# Side chains at an antibody interface with an HPt domain

The starting design was an antibody Fv set against a largely helical face of a Xanthomonas protein containing an HPt (histidine-containing phosphotransfer) domain. Every structure and binding outcome here was computed, not measured.

Target: MVYVRKLFRTIGLKPRKLTKEAKAAAAGISYEQPQVEAGSTLDFMLSTLSREAAAAYVHAVVSDIEACVAESRATAQDVGPENLLERIHALKNAIAPIGSQQLRMACEQLRLDACHGADRAPLERRFEAVARAAVKLILSFRAASGP

Starting design: VH: QVQLTESGPGLVAPSQSLSITCTVSGFSSIFYEDHWVRQPPGKGLEWLVVISQSGLAFYNSALKSRLSISKDNSKSQVFLKMNSLQTDDTAMYYCARTSSEYYWGQGTTLTVSS VL: DIELTQSPATLSVTPGDSVSLSCRASQSVGSDLHWYQQKSHESPRLLIKYASYLVSGIPSRFSGSGSGTDFTLSINSVETEDFGMYFCQQDDDFPYTFGGGTKLEIK

Predicted structure:
Amino acid sequence: MVYVRKLFRTIGLKPRKLTKEAKAAAAGISYEQPQVEAGSTLDFMLSTLSREAAAAYVHAVVSDIEACVAESRATAQDVGPENLLERIHALKNAIAPIGSQQLRMACEQLRLDACHGADRAPLERRFEAVARAAVKLILSFRAASGP
Amino acid sequence: QVQLTESGPGLVAPSQSLSITCTVSGFSSIFYEDHWVRQPPGKGLEWLVVISQSGLAFYNSALKSRLSISKDNSKSQVFLKMNSLQTDDTAMYYCARTSSEYYWGQGTTLTVSS
Amino acid sequence: DIELTQSPATLSVTPGDSVSLSCRASQSVGSDLHWYQQKSHESPRLLIKYASYLVSGIPSRFSGSGSGTDFTLSINSVETEDFGMYFCQQDDDFPYTFGGGTKLEIK
């Protein structure tokens, strides 16, 4: 189980003014090094389920994320801005069981950028990168949680 | 076209259990979620539960202890079970499927009465 | 739970009037707020998704605006078919919730 507190130690060092800068840094924290929050749904499920049930749960979460990416690719011809918002919302929901603040914030940042007219191709690349990071995180978290 | 059809018991006695089936036809998207929503007579809508295409469920926390959702993808069916019914569970029960489009069933009425 | 408060509860208007319906969230929902119309004995009908995106097939007299906690549904020149109930709904966080509704009725 990987609980990385290094990212937040800087937040606590200079509380008042650094809180604004730490919040900005936390908002810019890369989803490339996300973590599962202690007490999250995933953490609870892996600690209470049998080995087989935990594997099935992880497979279901991964399957939903992969279906979300597949649907996004299948509807790529729909260039309406609401289509991208719909895909980002779906990804946020598929990732939610992992319980990673970094991944949740990455999805929220995708949504904000889409609302503000950011270029679609970079946003779509980030969408898929966030999805890959989520799959990597849940698989590594399960491997670390096994006996 | 996409159609969602709820079927349920109509009338049940208090303390018994509800079982409702949503049957989906004409749907072809890769990603979707299924919802149950209820509406008491003359009142607003209350979201009950969502189940993902892979079977992961998220429940309304106020009702979680009494609700269970499941699905049979081979029959394109979604099932809602609710235990320990009381008269204030009397409502129209809707299933809905969300993807790029939002589809609602016609609803099925449940009356909980002695 | 995220509470959605709709106002007014009832809005009595004459066809041709323009109206605005308010939905206020107890915490930010970003743009994950949707508007439904429901006529008597019918299922809800999605009008606006993601605060401001008009659903295909919905008349252009409907529009939505807002983000965060304050949202507005506007109907420009109400038609007789528009009378009924209007609900906002958020899907930003579980559990998903609906507002209490605004009844749009003929004066």

HC and LC mark the binder's heavy and light chains, each numbered sequentially rather than by an antibody scheme. Residues without a chain label belong to the target.

HC I30 and HC F31 lay around A67 and E71, while HC S52 and HC S54 hydrogen-bonded to D64. LC Y50 and LC Y53 covered the stretch from P81 to H89, and CDR-L3 reached H89, K92 and N93. Each step mutated the running best, initially this design.

## CDR-H2 and the other loops

Step 1 combined HC S54D/S99R with LC Y53H. HC S54 had bonded to D64 and the A60 backbone, HC S99 had grazed E86, and LC Y53 had rested on P81, E82 and L85. Scoring against the target placed the variant far below the running best. No reliable pose emerged. Repulsion between the new aspartate and D64 was one plausible cause.

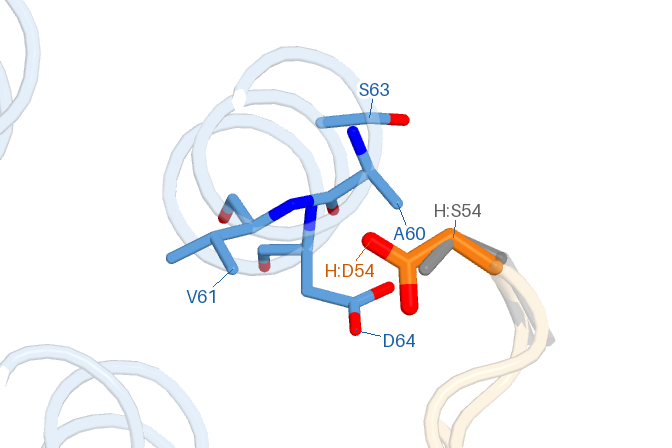
HC S54D laid onto the earlier pose near A60 and D64, with the old side chain gray, the new one orange and target residues blue. In every panel, a dashed line is a polar contact in that particular model; the text follows the consensus of the predictions, so the two can differ.

Step 2 made HC F31L/S54N/L56N. Besides the serine at D64, this replaced a ring lying on A67, C68, E71 and A90, and a leucine against Y57, A60 and V61. The set was predicted to be highly unfavorable for binding, and its placement was uncertain. A polar amide may have suited the leucine's nonpolar patch poorly.

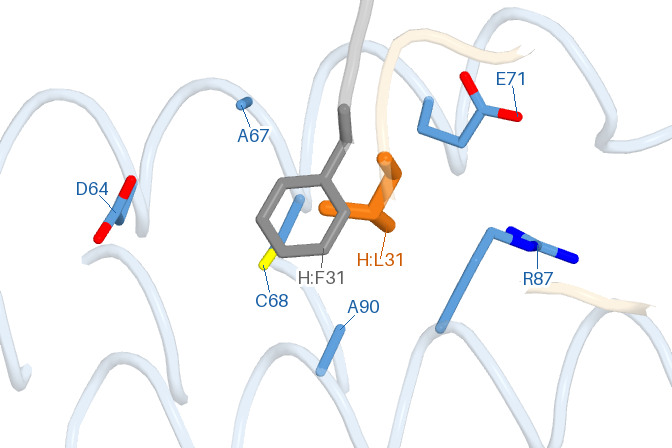
HC F31L among target A67, C68, E71 and A90.

Step 3 joined HC L56W/F58M to LC Y53V, changing residues that had covered the V61 patch, P97 and the P81 patch, respectively. In silico, these mutations lowered affinity sharply. With no dependable structure, crowding by tryptophan and loss of the original aromatic contacts both remained possible explanations.

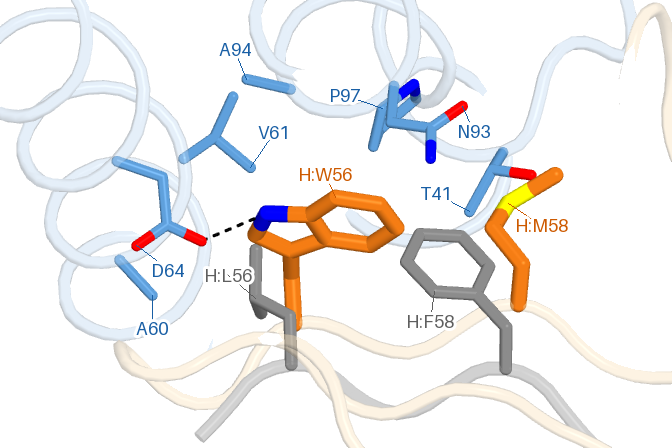
HC L56W/F58M near target A60, V61 and P97.

Step 4 tried HC E33L/S54K with LC D91E. HC E33 had skimmed N93, HC S54 had held D64, and LC D91 had hydrogen-bonded to H89. Predicted binding went far down versus the running best, with no settled pose. Lysine offered a charge complementary to D64, but may have been too long for the serine's place.

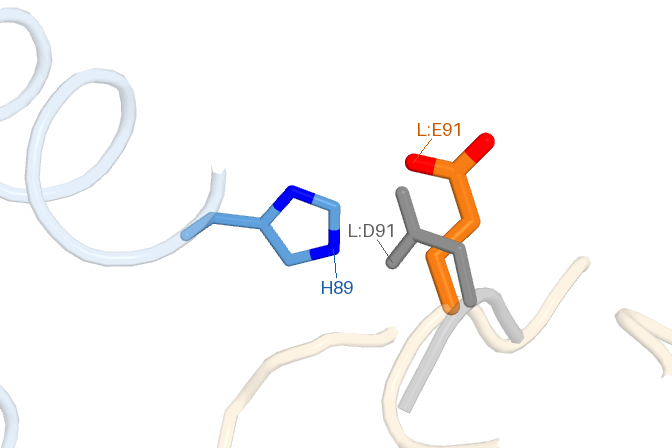
LC D91E laid onto the earlier pose beside target H89.

## The P81 patch and CDR-H1

Step 5, still from the starting design, made LC Y53F, removing the hydroxyl from the ring on P81, E82 and L85. Scoring placed it about level with the running best, and it was not kept. Phenylalanine made the same contacts, suggesting that the ring did the work.

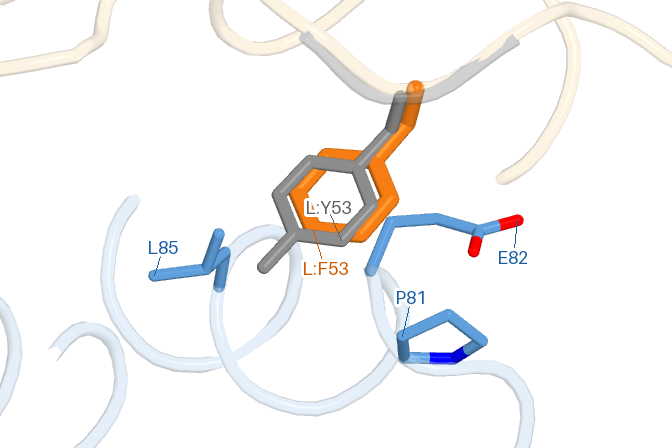
LC Y53F against target P81, E82 and L85.

Step 6 made HC F31S, replacing the ring over A67, C68, E71 and A90. The mutation was predicted to be favorable for binding and was carried forward. Serine still touched A67 and E71, and the pose shifted. HC S29 gained a hydrogen bond to E71 and HC Q53 to S63, while HC I30 left A67 and LC Y50 left H89. Removing bulk probably let neighboring polar groups reach the helix.

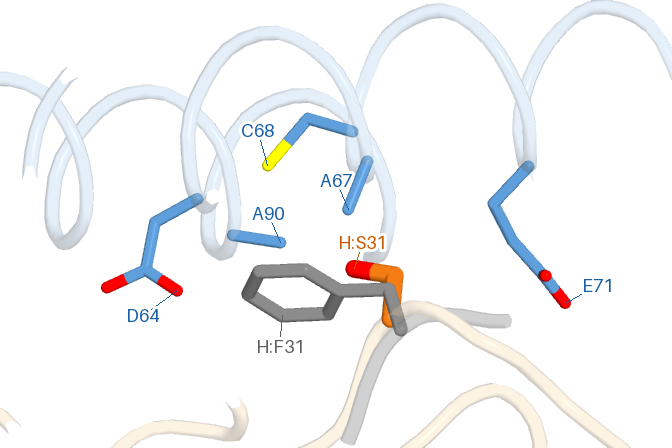
HC F31S near target A67, C68, E71 and A90.

## Around D64

Step 7 made HC I30L/S54N/L56Y. The old residues had touched A70 and E71, A60 and D64, and the V61 patch, respectively. In silico, affinity fell steeply, and the binder could not be placed reliably. The larger CDR-H2 side chains may have fitted poorly so close to the helix.

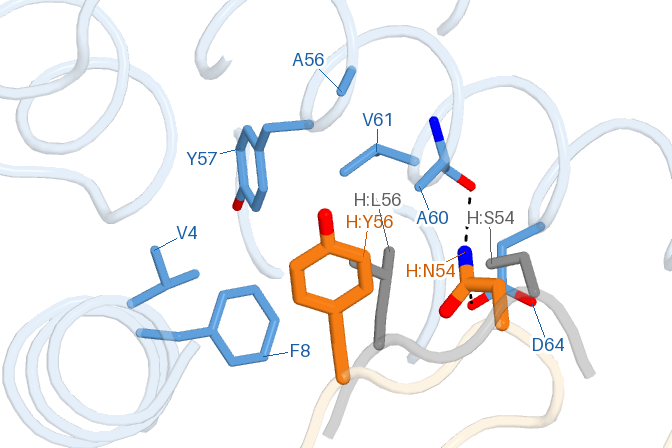
HC S54N/L56Y near target Y57, A60, V61 and D64.

Step 8 paired HC S52I/F58Y with LC G30S. HC S52 had bonded to D64, HC F58 had leaned on P97, and LC G30 had brushed R111. Modelled binding was far down versus the running best. No trustworthy pose explained this, although isoleucine lacked the hydroxyl that had served D64.

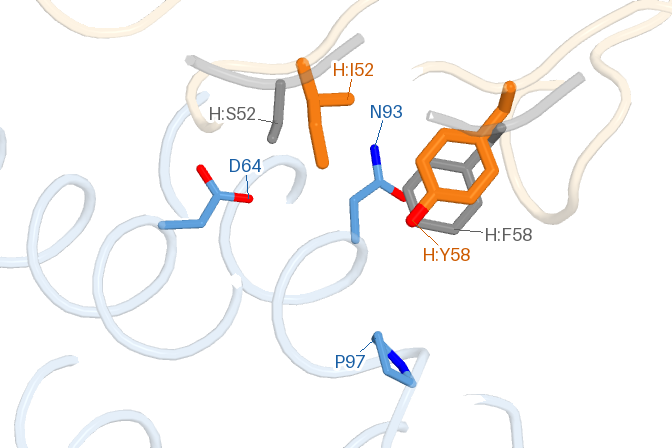
HC S52I/F58Y with target D64, N93 and P97.

## The light chain's footprint

Step 9 made LC Y50W/Y53S/D92V. The tyrosines had covered P81, E82, L85 and E86, and the aspartate had formed salt bridges with K92 and R111, close to the like-charged E108. Scoring put the variant far below the running best. In a shifted pose, tryptophan lay on L85, E86 and H89, serine had no steady partner, and valine made a backbone hydrogen bond to R104. The LC D32 bridge to R111 and bonds to H89 and N93 also disappeared. Lost charge pairing and lost cover over P81 probably both contributed.

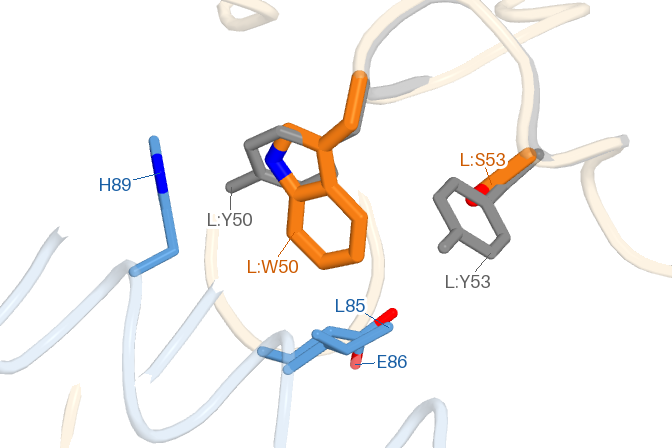
LC Y50W/Y53S near target L85, E86 and H89, with the old binder laid onto the new pose.

Step 10 revisited LC Y53F on the P81 patch, now with HC S31 present. It was predicted to be neutral for binding and was not kept. The pose moved but the ring retained its contacts, again suggesting a dispensable hydroxyl.

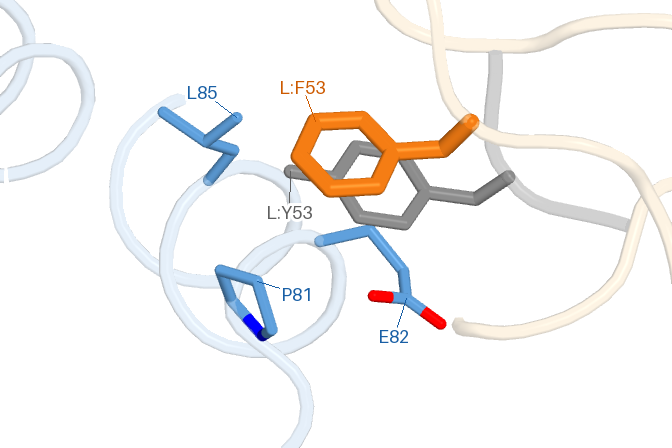
LC Y53F beside target P81, E82 and L85.

Step 11 replaced the same ring with an acid, LC Y53E. In silico, this greatly reduced affinity. Glutamate only grazed E82. The binder shifted, gaining contacts at A67, E71 and H89 but losing others at N93, P97 and R111. The likely costs were lost ring packing and a negative charge near E82.

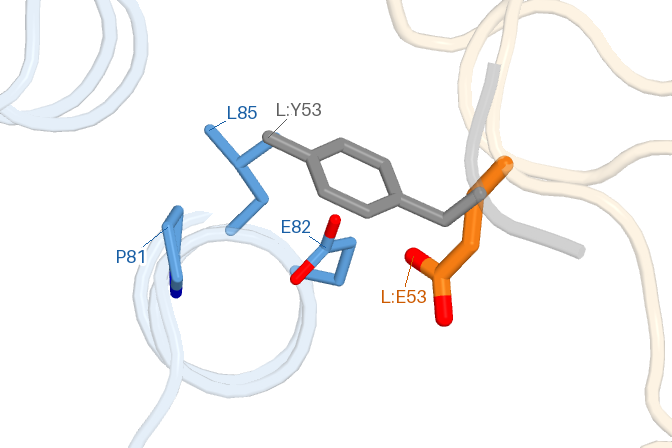
LC Y53E beside target P81, E82 and L85.

Step 12 made LC G30K/S31N/D91S. LC G30 had scarcely reached R111, LC S31 had brushed R111 and C115, and LC D91 had bonded to and pressed against H89. Predicted binding went up versus the running best, and all three mutations were carried forward.

LC K30 lay along E108 and R111, LC N31 hydrogen-bonded to R111, and LC S91 preserved the bonds to H89. New packing joined HC Y102 to E86, LC Y50 to H89 and LC F94 to N93, although LC D92 lost its backbone bond to K92. Longer CDR-L1 side chains and less negative charge near an acidic surface may have helped, but no mutation was tested alone.

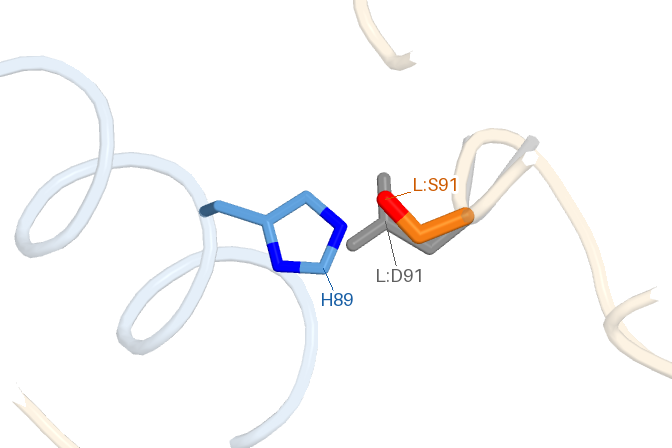
LC D91S beside target H89.

## The heavy loops and the E86 region

Step 13 made HC I30A/S31A/S100Q. The first two positions had touched A67, A70 and E71, while HC S100 had skirted N83, E86 and R87. Scoring placed the variant about level with the running best, which stood. HC A30 only brushed A67, HC A31 kept the serine's contacts, and HC Q100 settled on N83 and E86. Gains and losses may have cancelled.

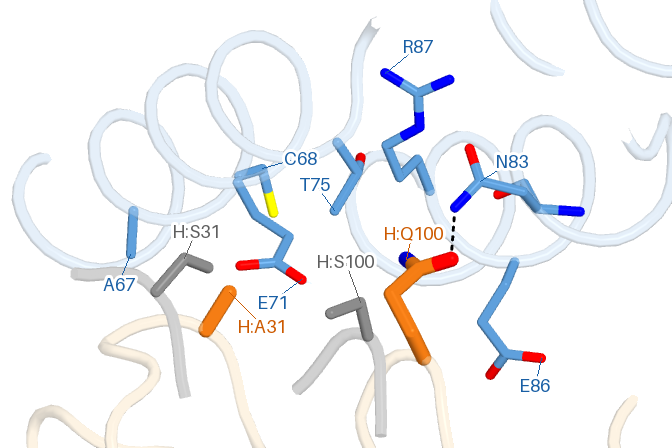
HC S31A/S100Q with target A67, E71, N83 and E86.

Step 14 combined HC I30M/S52A with LC Y50R. HC I30 had contacted A70 and E71, HC S52 had bonded to D64, and LC Y50 had covered L85, E86 and H89 while bonding to E86. The combination was predicted to be strongly unfavorable for binding. Methionine preserved its position's contacts, but alanine lost the D64 bond and arginine kept only the packing. The shifted pose also broke links to S63, H89 and R111. Either missing hydroxyl could have mattered.

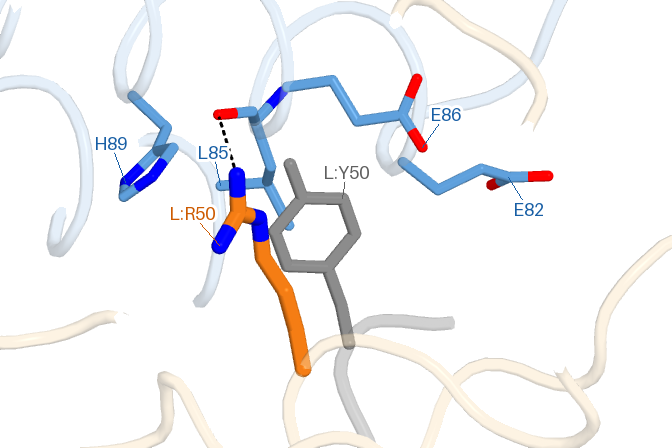
LC Y50R among target E82, L85, E86 and H89.

Step 15 made HC L56I where leucine had met Y57, A60 and V61. In silico, affinity was essentially unaltered, and leucine stayed. Isoleucine covered the same patch, while a shift traded the HC I30 backbone bond to E71 for one from LC D92 to K92. Similar size and hydrophobicity apparently sufficed.

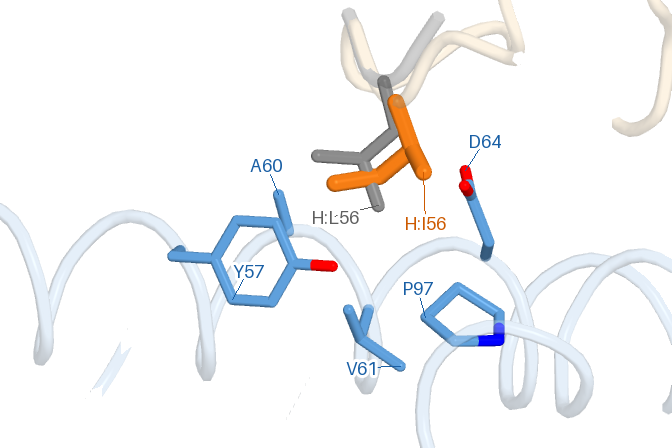
HC L56I against target Y57, A60 and V61.

Step 16 made HC S100G, removing a side chain in light contact with N83, E86 and R87. Computed binding was flat versus the running best, which was retained. Glycine still grazed E86 and R87. Backbone bonds to E71 and R87 appeared elsewhere as other bonds to E71, E86 and N93 vanished, perhaps an even exchange.

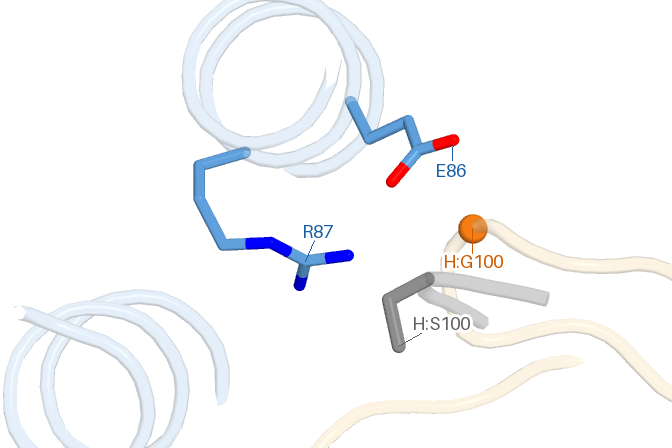
HC S100G near target E86 and R87, with the old binder laid onto the new pose.

Step 17 made HC E33L at a residue now hydrogen-bonded to N93. It was predicted to be neutral for binding and was not adopted. Leucine hardly reached N93, so the bond seemed expendable. This pointed toward the other mutations as the trouble in step 4, though the background differed.

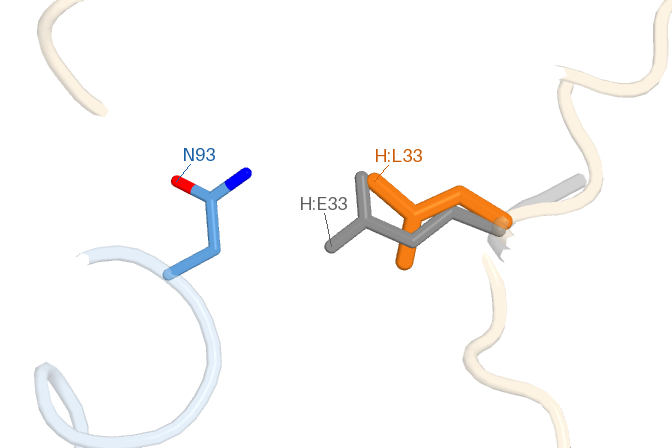
HC E33L beside target N93.

## The whole interface

The best design came from step 12 and carried HC F31S with LC G30K/S31N/D91S. It was predicted to bind far better than the start, with a confidently modelled interface.

Best design: VH: QVQLTESGPGLVAPSQSLSITCTVSGFSSISYEDHWVRQPPGKGLEWLVVISQSGLAFYNSALKSRLSISKDNSKSQVFLKMNSLQTDDTAMYYCARTSSEYYWGQGTTLTVSS VL: DIELTQSPATLSVTPGDSVSLSCRASQSVKNDLHWYQQKSHESPRLLIKYASYLVSGIPSRFSGSGSGTDFTLSINSVETEDFGMYFCQQSDDFPYTFGGGTKLEIK

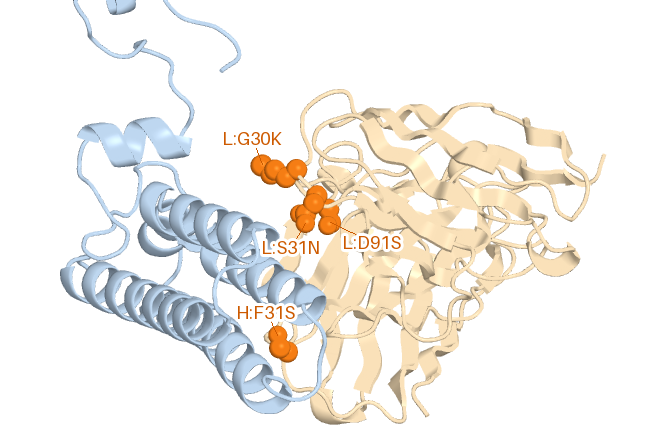
The whole complex, with the target pale blue, the binder pale orange and side chains that differ from the start as orange spheres.

Along the helix bearing D64 and E71, the predictions favored a small residue at HC 31, with serine preferred to phenylalanine and alanine apparently tolerated. They also favored keeping small hydrogen-bond donors at HC 52 and HC 54, and a medium aliphatic side chain at HC 56. Every variant replacing either CDR-H2 serine fared much worse, though always alongside other mutations.

On the light chain, they favored tyrosine or phenylalanine at LC 53 over P81 and L85. The best design also held tyrosine at LC 50 against E86, serine at LC 91 bonded to H89, acids at LC 32 and LC 92 facing the K92 and R111 region, and longer polar side chains at LC 30 and LC 31. HC 33 and HC 100 were more forgiving. The clearest thing to avoid was an acid at LC 53, with less direct evidence against added bulk or charge beside D64.